Designing a minibinder against RimM

How can a helical protein cover greasy side chains when charged and polar groups lie among them? Hiding nonpolar surface from water is favorable, but burying a charge without a partner is costly. That is the problem at this site on the bacterial ribosome maturation factor RimM, where strands and loops present both kinds of chemistry.

The target sequence: MKKPLDKSSSAQVIMMKRTPDFVVPAQKIVVGKMGSTYGVRGWLRLFSSTEIASNIFDYQPWFIQRAGQWQSIELERWKHHNHDLIIKIKSVDDQGSASQLTNCEIVVDSTQLPVLSTNDYYWKDLIGCQVITTNGYQLGKIIDMMETGSNDVMVVKADLKDAFGIKERLIPYLDKQVVKRVNVDDKRVEVDWEPNF

The starting minibinder, 86 residues long: DDEEERLVRQIDKAADKLEEVQRSDADEDTKREMQRIFERILELFDELLEVGRDNRKRRRKLIRKIQLAILQFKLAYFEFKEEMSQ

Modelled complex:
């Protein structure tokens, strides 16, 4: 059940979790596009137009236009896969349903969204940071960064007394998915990563 | 040499993790992808063993490819664990 909306401000007060024919983006900005289906369980590839590709997930709600009609869609999950982002849309659970969304542009109402801060850290600012897991295990210190075709990789030198005998870890710099928080002033990077693998 | 030994230890750990994945209830696409990545690691390691030790430039390039393939395997394993926790 959702709150009825004031007609004079419907485009600007519609910040709803639910569907509506009354929801119209006031200022439409294309932030990405649906790609091909991925697998058979409703996943889709995503092309992001944002400067940092994963920032698209912080813009909510998403709208698409089909047959001249706007509808909101709700992101359920996303992940990195090789060079791609793949997404799962709520209630889109098979390939047939997902294929109806291919090539749809993803639009947001820019008046509803905060300006996201840039997460552009120079590699020099990351070198020397301690890397800690989300549950407090110290994985080591960043001594180098590597670029791959897919993502940047942190080279992390483990403590000499590492509990698992590991001397060096390669940890992918995947914002939000692996790297949960960066504080360059405190020289800390928090990651969701297994220490003994 | 020491670097080859470190790679072997990482490959052995990856083999153990692959067996865990194969015994799990993960879907077949997940199992197949992780098997493919592991087979690529083995192919690259076999290639490294065939390169002469005086060809340092090619050896270093192959070692990097192996390290990145192992990382690709680790990321796939990370996602497997996320999937199984749901």
């Amino acid at each position: 059940m959702k709150k009825p909306l004031d007609k004079s401000s419907s485009a600007q007060v519609i910040m709803m979790k639910r569907t509506p024919d009354f929801v119209v983006p006031a200022q439409k900005i294309v932030v990405g596009k649906m790609g091909s289906t991925y697998g058979v369980r409703g996943w889709l590839r995503l092309f992001s137009s944002t400067e940092i590709a994963s920032n698209i997930f912080d813009y909510q709600p998403w709208f698409i236009q089909r047959a001249g009609q706007w509808q909101s869609i709700e992101l359920e999950r996303w992940k990195h896969h090789n060079h791609d982002l793949i997404i799962k849309i709520k209630s889109v659970d098979d390939q047939g349903s997902a294929s109806q969304l291919t090539n749809c542009e993803i639009v947001v109402d820019s008046t509803q969204l905060p300006v996201l801060s840039t997460n552009d850290y120079y590699w020099k600012d990351l070198i020397g940071c301690q890397v800690i897991t989300t549950n407090g295990y110290q994985l080591g210190k960043i001594i180098d960064m590597m670029e791959t075709g897919s993502n940047d990789v942190m080279v992390v030198k483990a403590d000499l007394k590492d509990a698992f005998g590991i001397k060096e870890r390669l940890i992918p710099y995947l914002d939000k998915q692996v790297v949960k928080r960066v504080n360059v002033d405190d020289k800390r990077v928090e990651v969701d990563w297994e220490p003994n693998f | 040499d020491d670097e080859e030994e470190r790679l072997v230890r990482q490959i052995d750990k990856a083999a153990d993790k692959l067996e865990e994945v194969q015994r799990s209830d993960a879907d077949e696409d997940t199992k197949r992808e992780m098997q493919r990545i592991f087979e690529r690691i083995l192919e690259l390691f076999d290639e490294l063993l065939e390169v002469g030790r005086d060809n340092r430039k090619r050896r270093r390039k192959l070692i990097r490819k192996i390290q990145l393939a192992i990382l690709q395997f680790k990321l796939a394993y990370f996602e497997f664990k996320e999937e199984m926790s749901q």

Every structure and every effect on binding described here is computed, not measured. Each round makes substitutions in the best binder so far, the incumbent, and is judged against it.

Round 1. Q: Is Glu79 to Phe affinity-enhancing, affinity-reducing or affinity-neutral? A: Strongly affinity-enhancing, in the prediction. On binder helix 3, Glu79 hydrogen-bonds to target Gln177, whereas the new ring rests against target Leu174 as well as Gln177. The pose shifts, bringing binder Phe78 against target Gln177 and Val178. Trading a charge for an aromatic ring probably shields this partly greasy loop better. The variant becomes the incumbent.

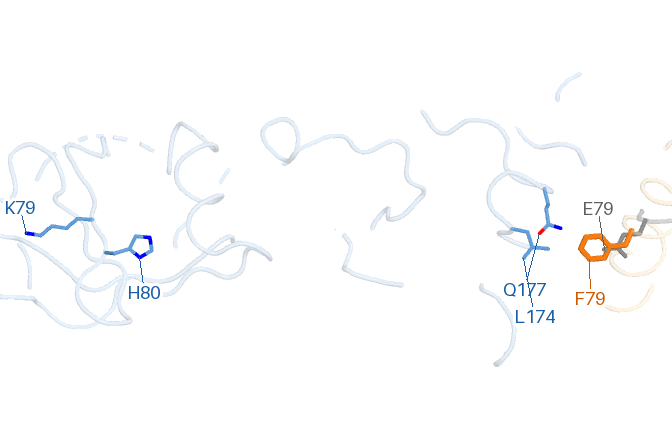
Binder Glu79 to Phe, with the old side chain gray, the new one orange, and target Lys79, His80, Leu174 and Gln177 blue. Dashes in these pictures mark polar contacts in a single prediction; a bond that most other predictions lack is treated as absent in the text.

Round 2. Q: With Leu71 to Asp and Phe79 to Leu, should we expect the design to keep, gain or lose binding? A: It is predicted to lose a great deal. Leu71, on binder helix 3, sits among target Val153, Leu170, Pro172 and Trp193. The variant cannot be placed reliably, so its contacts are unknown. A carboxylate in that nonpolar patch is a plausible cause, though losing the Phe79 ring may also matter. The incumbent stays.

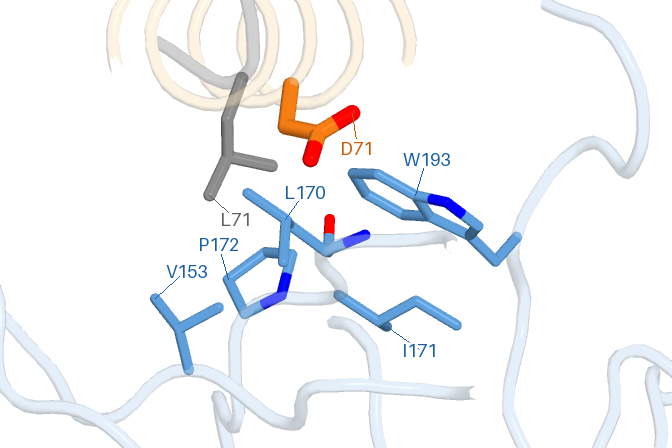
Binder Leu71 to Asp, with target Val153, Leu170, Ile171, Pro172 and Trp193.

Round 3. Q: How should Lys13 to Met with Lys74 to Arg be classified: enhancing, neutral or detrimental? A: Enhancing for predicted affinity. On binder helix 1, Met13 keeps the lysine's contact with target Phe197 but gives up its hydrogen bond to Asn196. On helix 3, Arg74 still lies against target Trp193 and Phe197 and bonds to the Phe197 backbone, and now also bonds to that of Glu194. As the pose shifts, binder Arg6 reaches target Ile166 and the Phe197 backbone, while binder Tyr77 leaves Phe197. Arginine's broad hydrogen-bonding group may suit this loop, but the credit belongs to the pair. Both are carried forward.

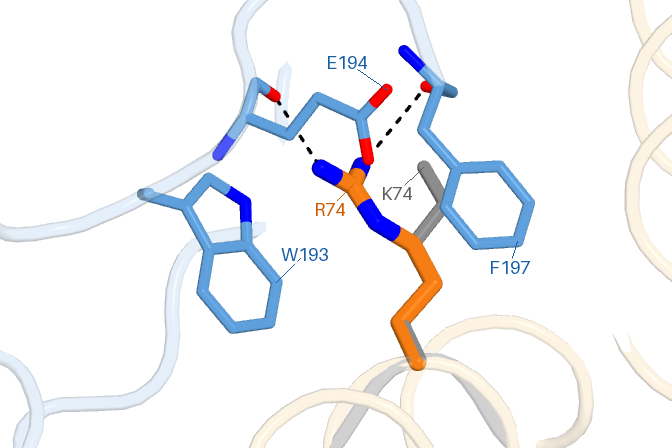
Binder Lys74 to Arg beside target Trp193, Glu194 and Phe197, with the old binder laid onto the new pose.

Round 4. Q: Do Arg36 to Glu and Phe78 to Leu weaken or strengthen the association? A: They weaken it, as modelled. Binder position 36, on helix 2, makes no lasting target contact in either form. Phe78, on helix 3, nestles against target Gln177, Val178, Asp192 and Trp193, and leucine holds on to none of them. The missing ring seems the likelier cause, although the charge reversal could act indirectly. Neither is kept.

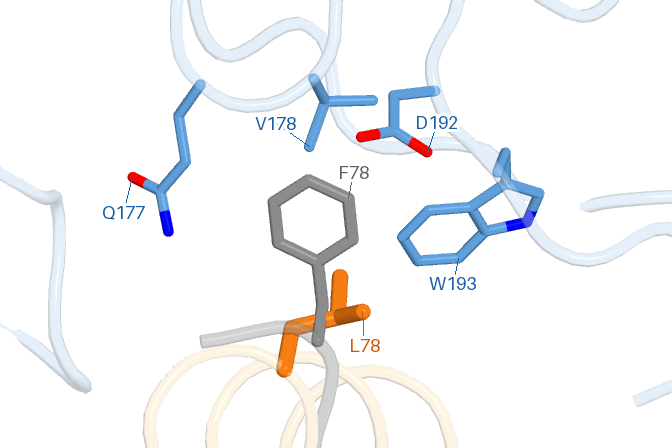
Binder Phe78 to Leu, with target Gln177, Val178, Asp192 and Trp193.

Round 5. Q: Do Ala15 to Arg and Glu33 to Tyr count as affinity-enhancing, affinity-reducing or affinity-neutral? A: Roughly affinity-neutral, by computation. Binder position 15, on helix 1, stays out of the interface. On helix 2, Glu33 only grazes target Asn82, while tyrosine leans on it and hydrogen-bonds to its backbone. The added contact brings no evident benefit, and the incumbent stands.

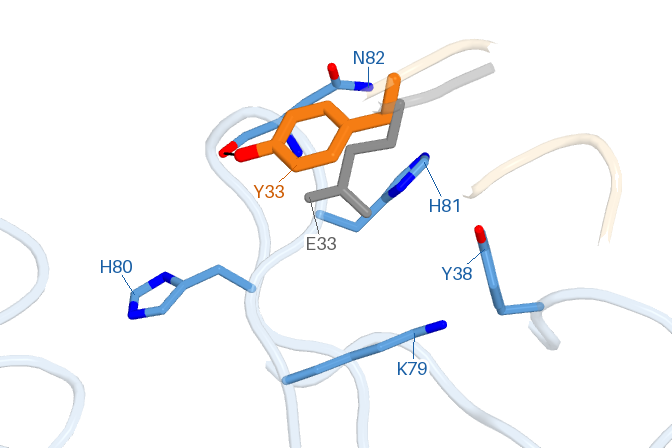
Binder Glu33 to Tyr, with target Tyr38, Lys79, His80, His81 and Asn82.

Round 6. Q: Is the Arg9 to Phe variant expected to keep, gain or lose binding? A: It is expected to keep about the same binding. Arg9, on binder helix 1, has no steady partner on RimM, and phenylalanine merely brushes target Asn196. Elsewhere, binder Phe79 loses touch with target Lys79. The new ring presumably buries too little surface to help, and it is not adopted.

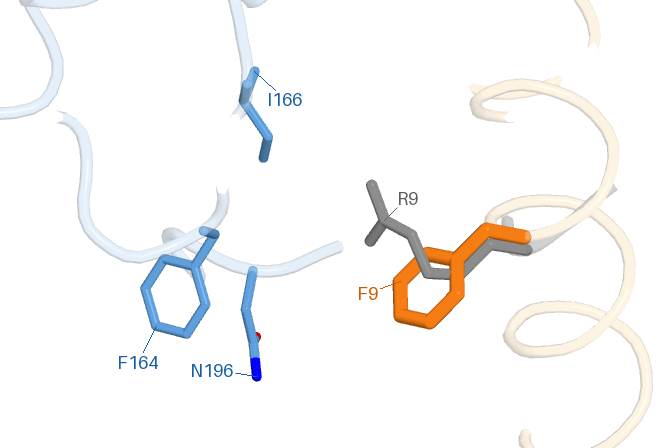
Binder Arg9 to Phe, with target Phe164, Ile166 and Asn196.

Round 7. Q: Is the effect of Thr30 to Ile with Phe78 to Met enhancing, neutral or detrimental? A: Detrimental to modelled affinity. Ile30, on binder helix 2, gains a contact with target Tyr38. Met78 retains only target Trp193 from the ring's partners, and binder Phe79 slips off target Gln177. Even a new salt bridge from binder Glu82 to target Lys79 does not rescue the design. Together with round 4, this suggests that position 78 needs a broad ring. The incumbent remains.

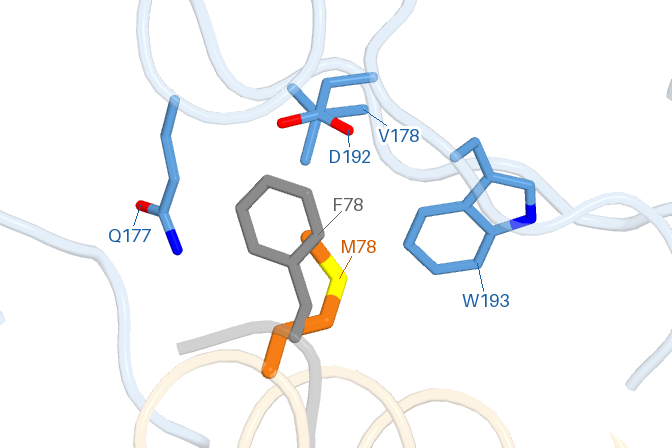
Binder Phe78 to Met, with target Gln177, Val178, Asp192 and Trp193.

Round 8. Q: Does combining Arg6 to Asp with Phe73 to Asn weaken or strengthen the association? A: It is predicted to weaken it greatly. Arg6, on binder helix 1, touches target Ile166 and hydrogen-bonds to the Phe197 backbone, and the short, acidic aspartate does neither. On helix 3, Phe73 lies against target Phe197, which asparagine scarcely reaches. Both changes plausibly loosen the hold on the end of the target chain, and both are discarded.

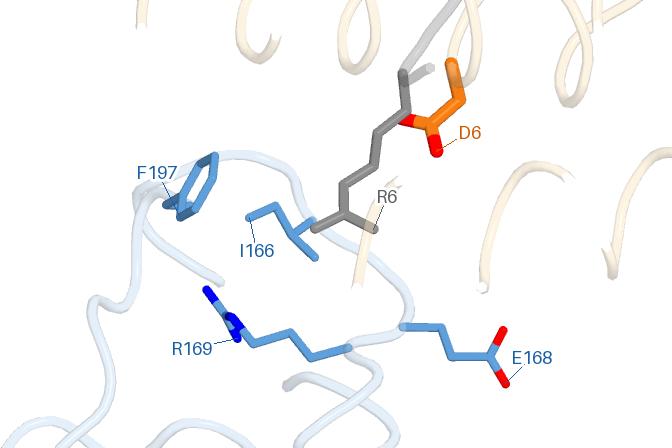
Binder Arg6 to Asp, with target Ile166, Glu168, Arg169 and Phe197.

Round 9. Q: Which category fits Ala15 to Arg alone: affinity-enhancing, affinity-reducing or affinity-neutral? A: About affinity-neutral, in the prediction. Neither side chain at this helix 1 position engages RimM steadily, so the added charge probably just sits in water. The incumbent is unchanged.

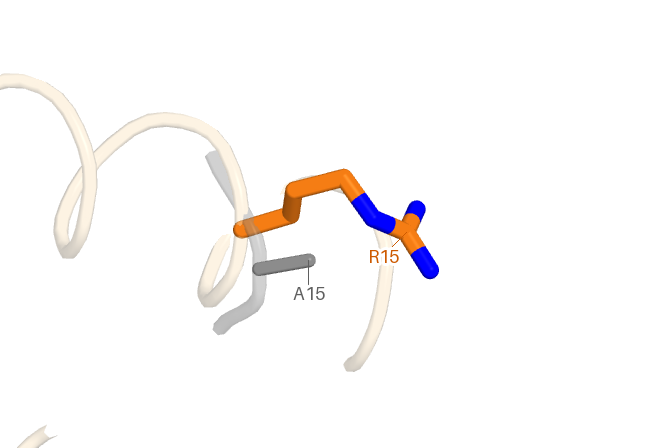
Binder Ala15 to Arg, with no target residue close enough to be drawn.

Round 10. Q: Would Leu71 to Ile with Arg74 to Lys keep, gain or lose binding? A: A large loss is predicted. Binder Ile71 still meets target Val153 and Leu170 but misses Pro172 and Trp193. Binder Lys74 stays against target Trp193 and Phe197 without the arginine's backbone hydrogen bonds. Binder Arg6 also loses its partners, and binder Arg64 its salt bridge to target Glu168. These conservative swaps preserve greasiness and charge, so shape and bonding geometry seem to matter, though their shares cannot be separated. Neither is retained.

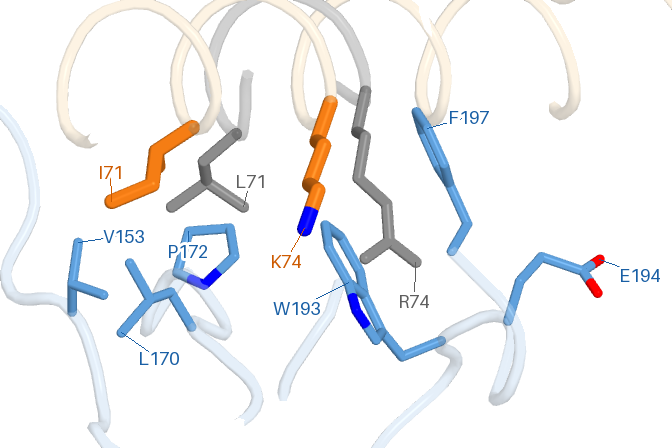
Binder Leu71 to Ile and Arg74 to Lys, with target Val153, Leu170, Pro172, Trp193, Glu194 and Phe197.

Round 11. Q: Should Gln10 to Val with Phe73 to Ile be classed as enhancing, neutral or detrimental? A: Detrimental to computed affinity. On binder helix 1, Val10 still touches target Phe197 but cannot make glutamine's hydrogen bond to its backbone. Binder Ile73 loses the ring's contact with the same residue, and binder Arg6 moves next to the like-charged target Lys167. As in round 8, a looser fit around Phe197 may be responsible. The incumbent holds.

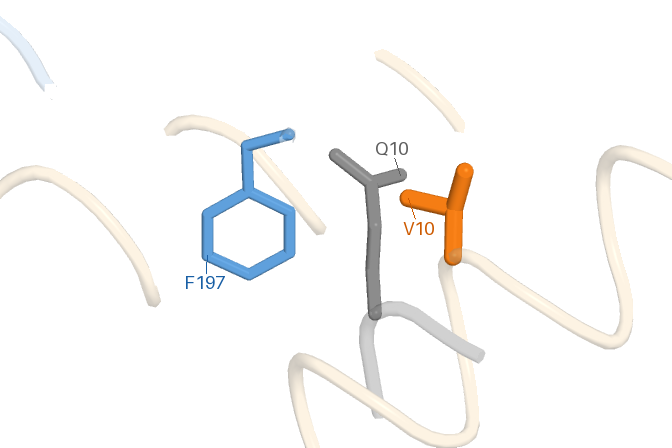
Binder Gln10 to Val, with target Phe197.

Round 12. Q: Is the association weaker or stronger after Asp29 to Val and Arg64 to His? A: Weaker, as modelled. Asp29, on binder helix 2, has only a glancing contact with target His81, which valine loses. On helix 3, His64 remains beside target Met146 but lacks arginine's salt bridge to Glu168, and binder Leu68 parts from Met146. Histidine is shorter and mostly uncharged, making the lost bridge a reasonable suspect. The pair is dropped.

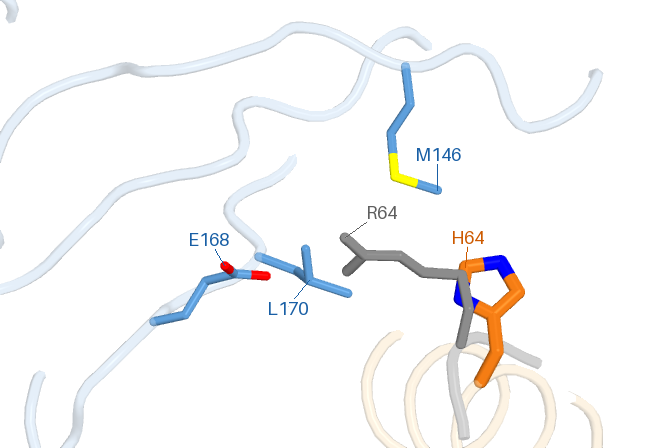
Binder Arg64 to His, with target Met146, Glu168 and Leu170.

Round 13. Q: Are Glu33 to Tyr and Leu75 to Ile together affinity-enhancing, affinity-reducing or affinity-neutral? A: Affinity-enhancing, by prediction. Binder Tyr33 settles against target Asn82, which glutamate only skims. On helix 3, Ile75 keeps leucine's contact with target Pro172 but not with Leu174. The neutral result with Tyr33 in round 5 hints that Ile75, or the combination, matters, but the contacts do not explain the gain. Both enter the new incumbent.

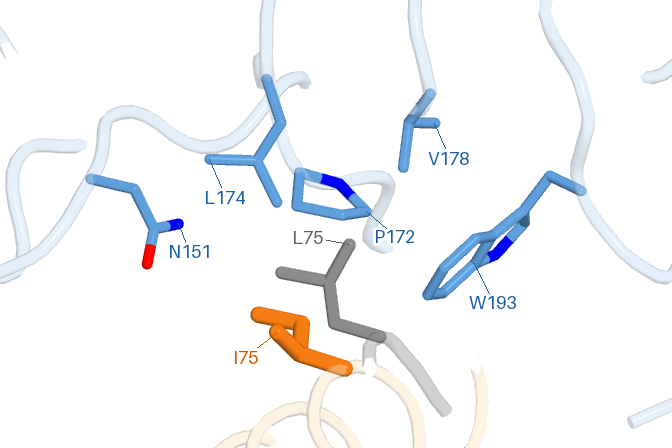
Binder Leu75 to Ile, with target Asn151, Pro172, Leu174, Val178 and Trp193.

Round 14. Q: Is binding likely to be kept, gained or lost with Arg74 to Lys and Phe79 to Ala? A: Much of it is expected to be lost. Binder Lys74 bonds to the backbone of target Phe197 but no longer to that of Glu194. Binder Ala79 gives up the ring's contacts with target Lys79, His80, Leu174 and Gln177. Binder Arg6 again lets go of target Ile166 and Phe197. Removing the ring and the arginine probably undermines separate parts of the interface at once. The incumbent stays.

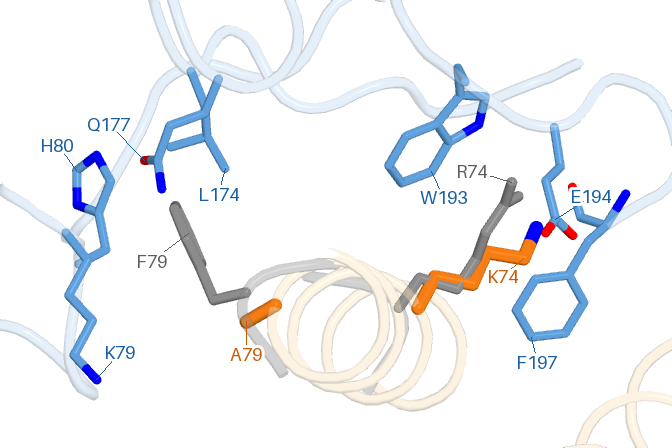
Binder Arg74 to Lys and Phe79 to Ala, with target Lys79, His80, Leu174, Gln177, Trp193, Glu194 and Phe197.

Round 15. Q: Do Asp29 to Asn and Arg74 to Pro weaken or strengthen the association? A: They weaken it sharply, in the prediction. Binder Asn29 loses a faint contact with target His81. Binder Pro74 still touches target Trp193 and Phe197 but cannot donate arginine's hydrogen bonds, and proline may also distort helix 3. Elsewhere, binder Lys17 leaves target Phe197 and binder Phe79 leaves target Leu174. Neither substitution is kept.

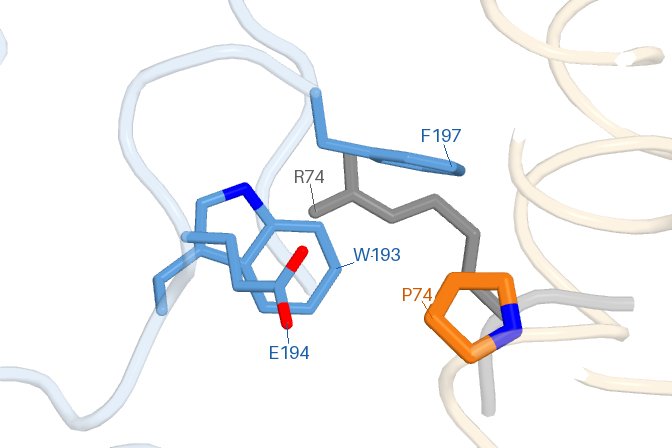
Binder Arg74 to Pro, with target Trp193, Glu194 and Phe197.

The best design overall comes from round 13 and carries Lys13 to Met, Glu33 to Tyr, Lys74 to Arg, Leu75 to Ile and Glu79 to Phe. Its predicted binding is far better than the starting design's, and its interface is modelled with confidence.

The final sequence: DDEEERLVRQIDMAADKLEEVQRSDADEDTKRYMQRIFERILELFDELLEVGRDNRKRRRKLIRKIQLAILQFRIAYFFFKEEMSQ

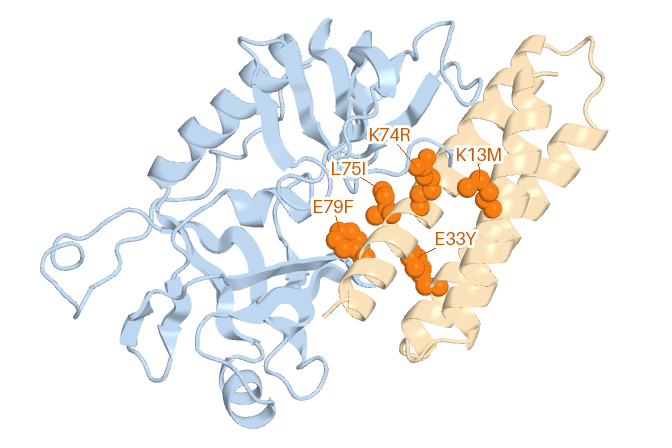
The whole final complex, with the target pale blue, the binder pale orange and the side chains that differ from the start as orange spheres.

So what does RimM want from a binder? The predictions favor a nonpolar core on binder helix 3: leucine at 71 for the patch around target Leu170 and Pro172, isoleucine at 75 beside Pro172 (accompanied by tyrosine at 33 on helix 2), and phenylalanines at 78 and 79 over the target loop bearing Leu174 and Gln177. Binder Phe79 is the only gain isolated by a single substitution, so the other preferences are inferred from pairs.

Around that core, the predictions favor enclosing target Phe197 with binder Gln10, Met13 and Phe73. They also favor arginines at binder positions 6 and 74 to hydrogen-bond to the target backbone, and at 64 to pair with target Glu168.

They argue against charge or altered branching at binder position 71, replacing the rings at 73, 78 or 79, lysine or proline at 74, an acid at 6 and histidine at 64. Larger side chains at 9 and 15, which hardly meet the target, offer no predicted gain.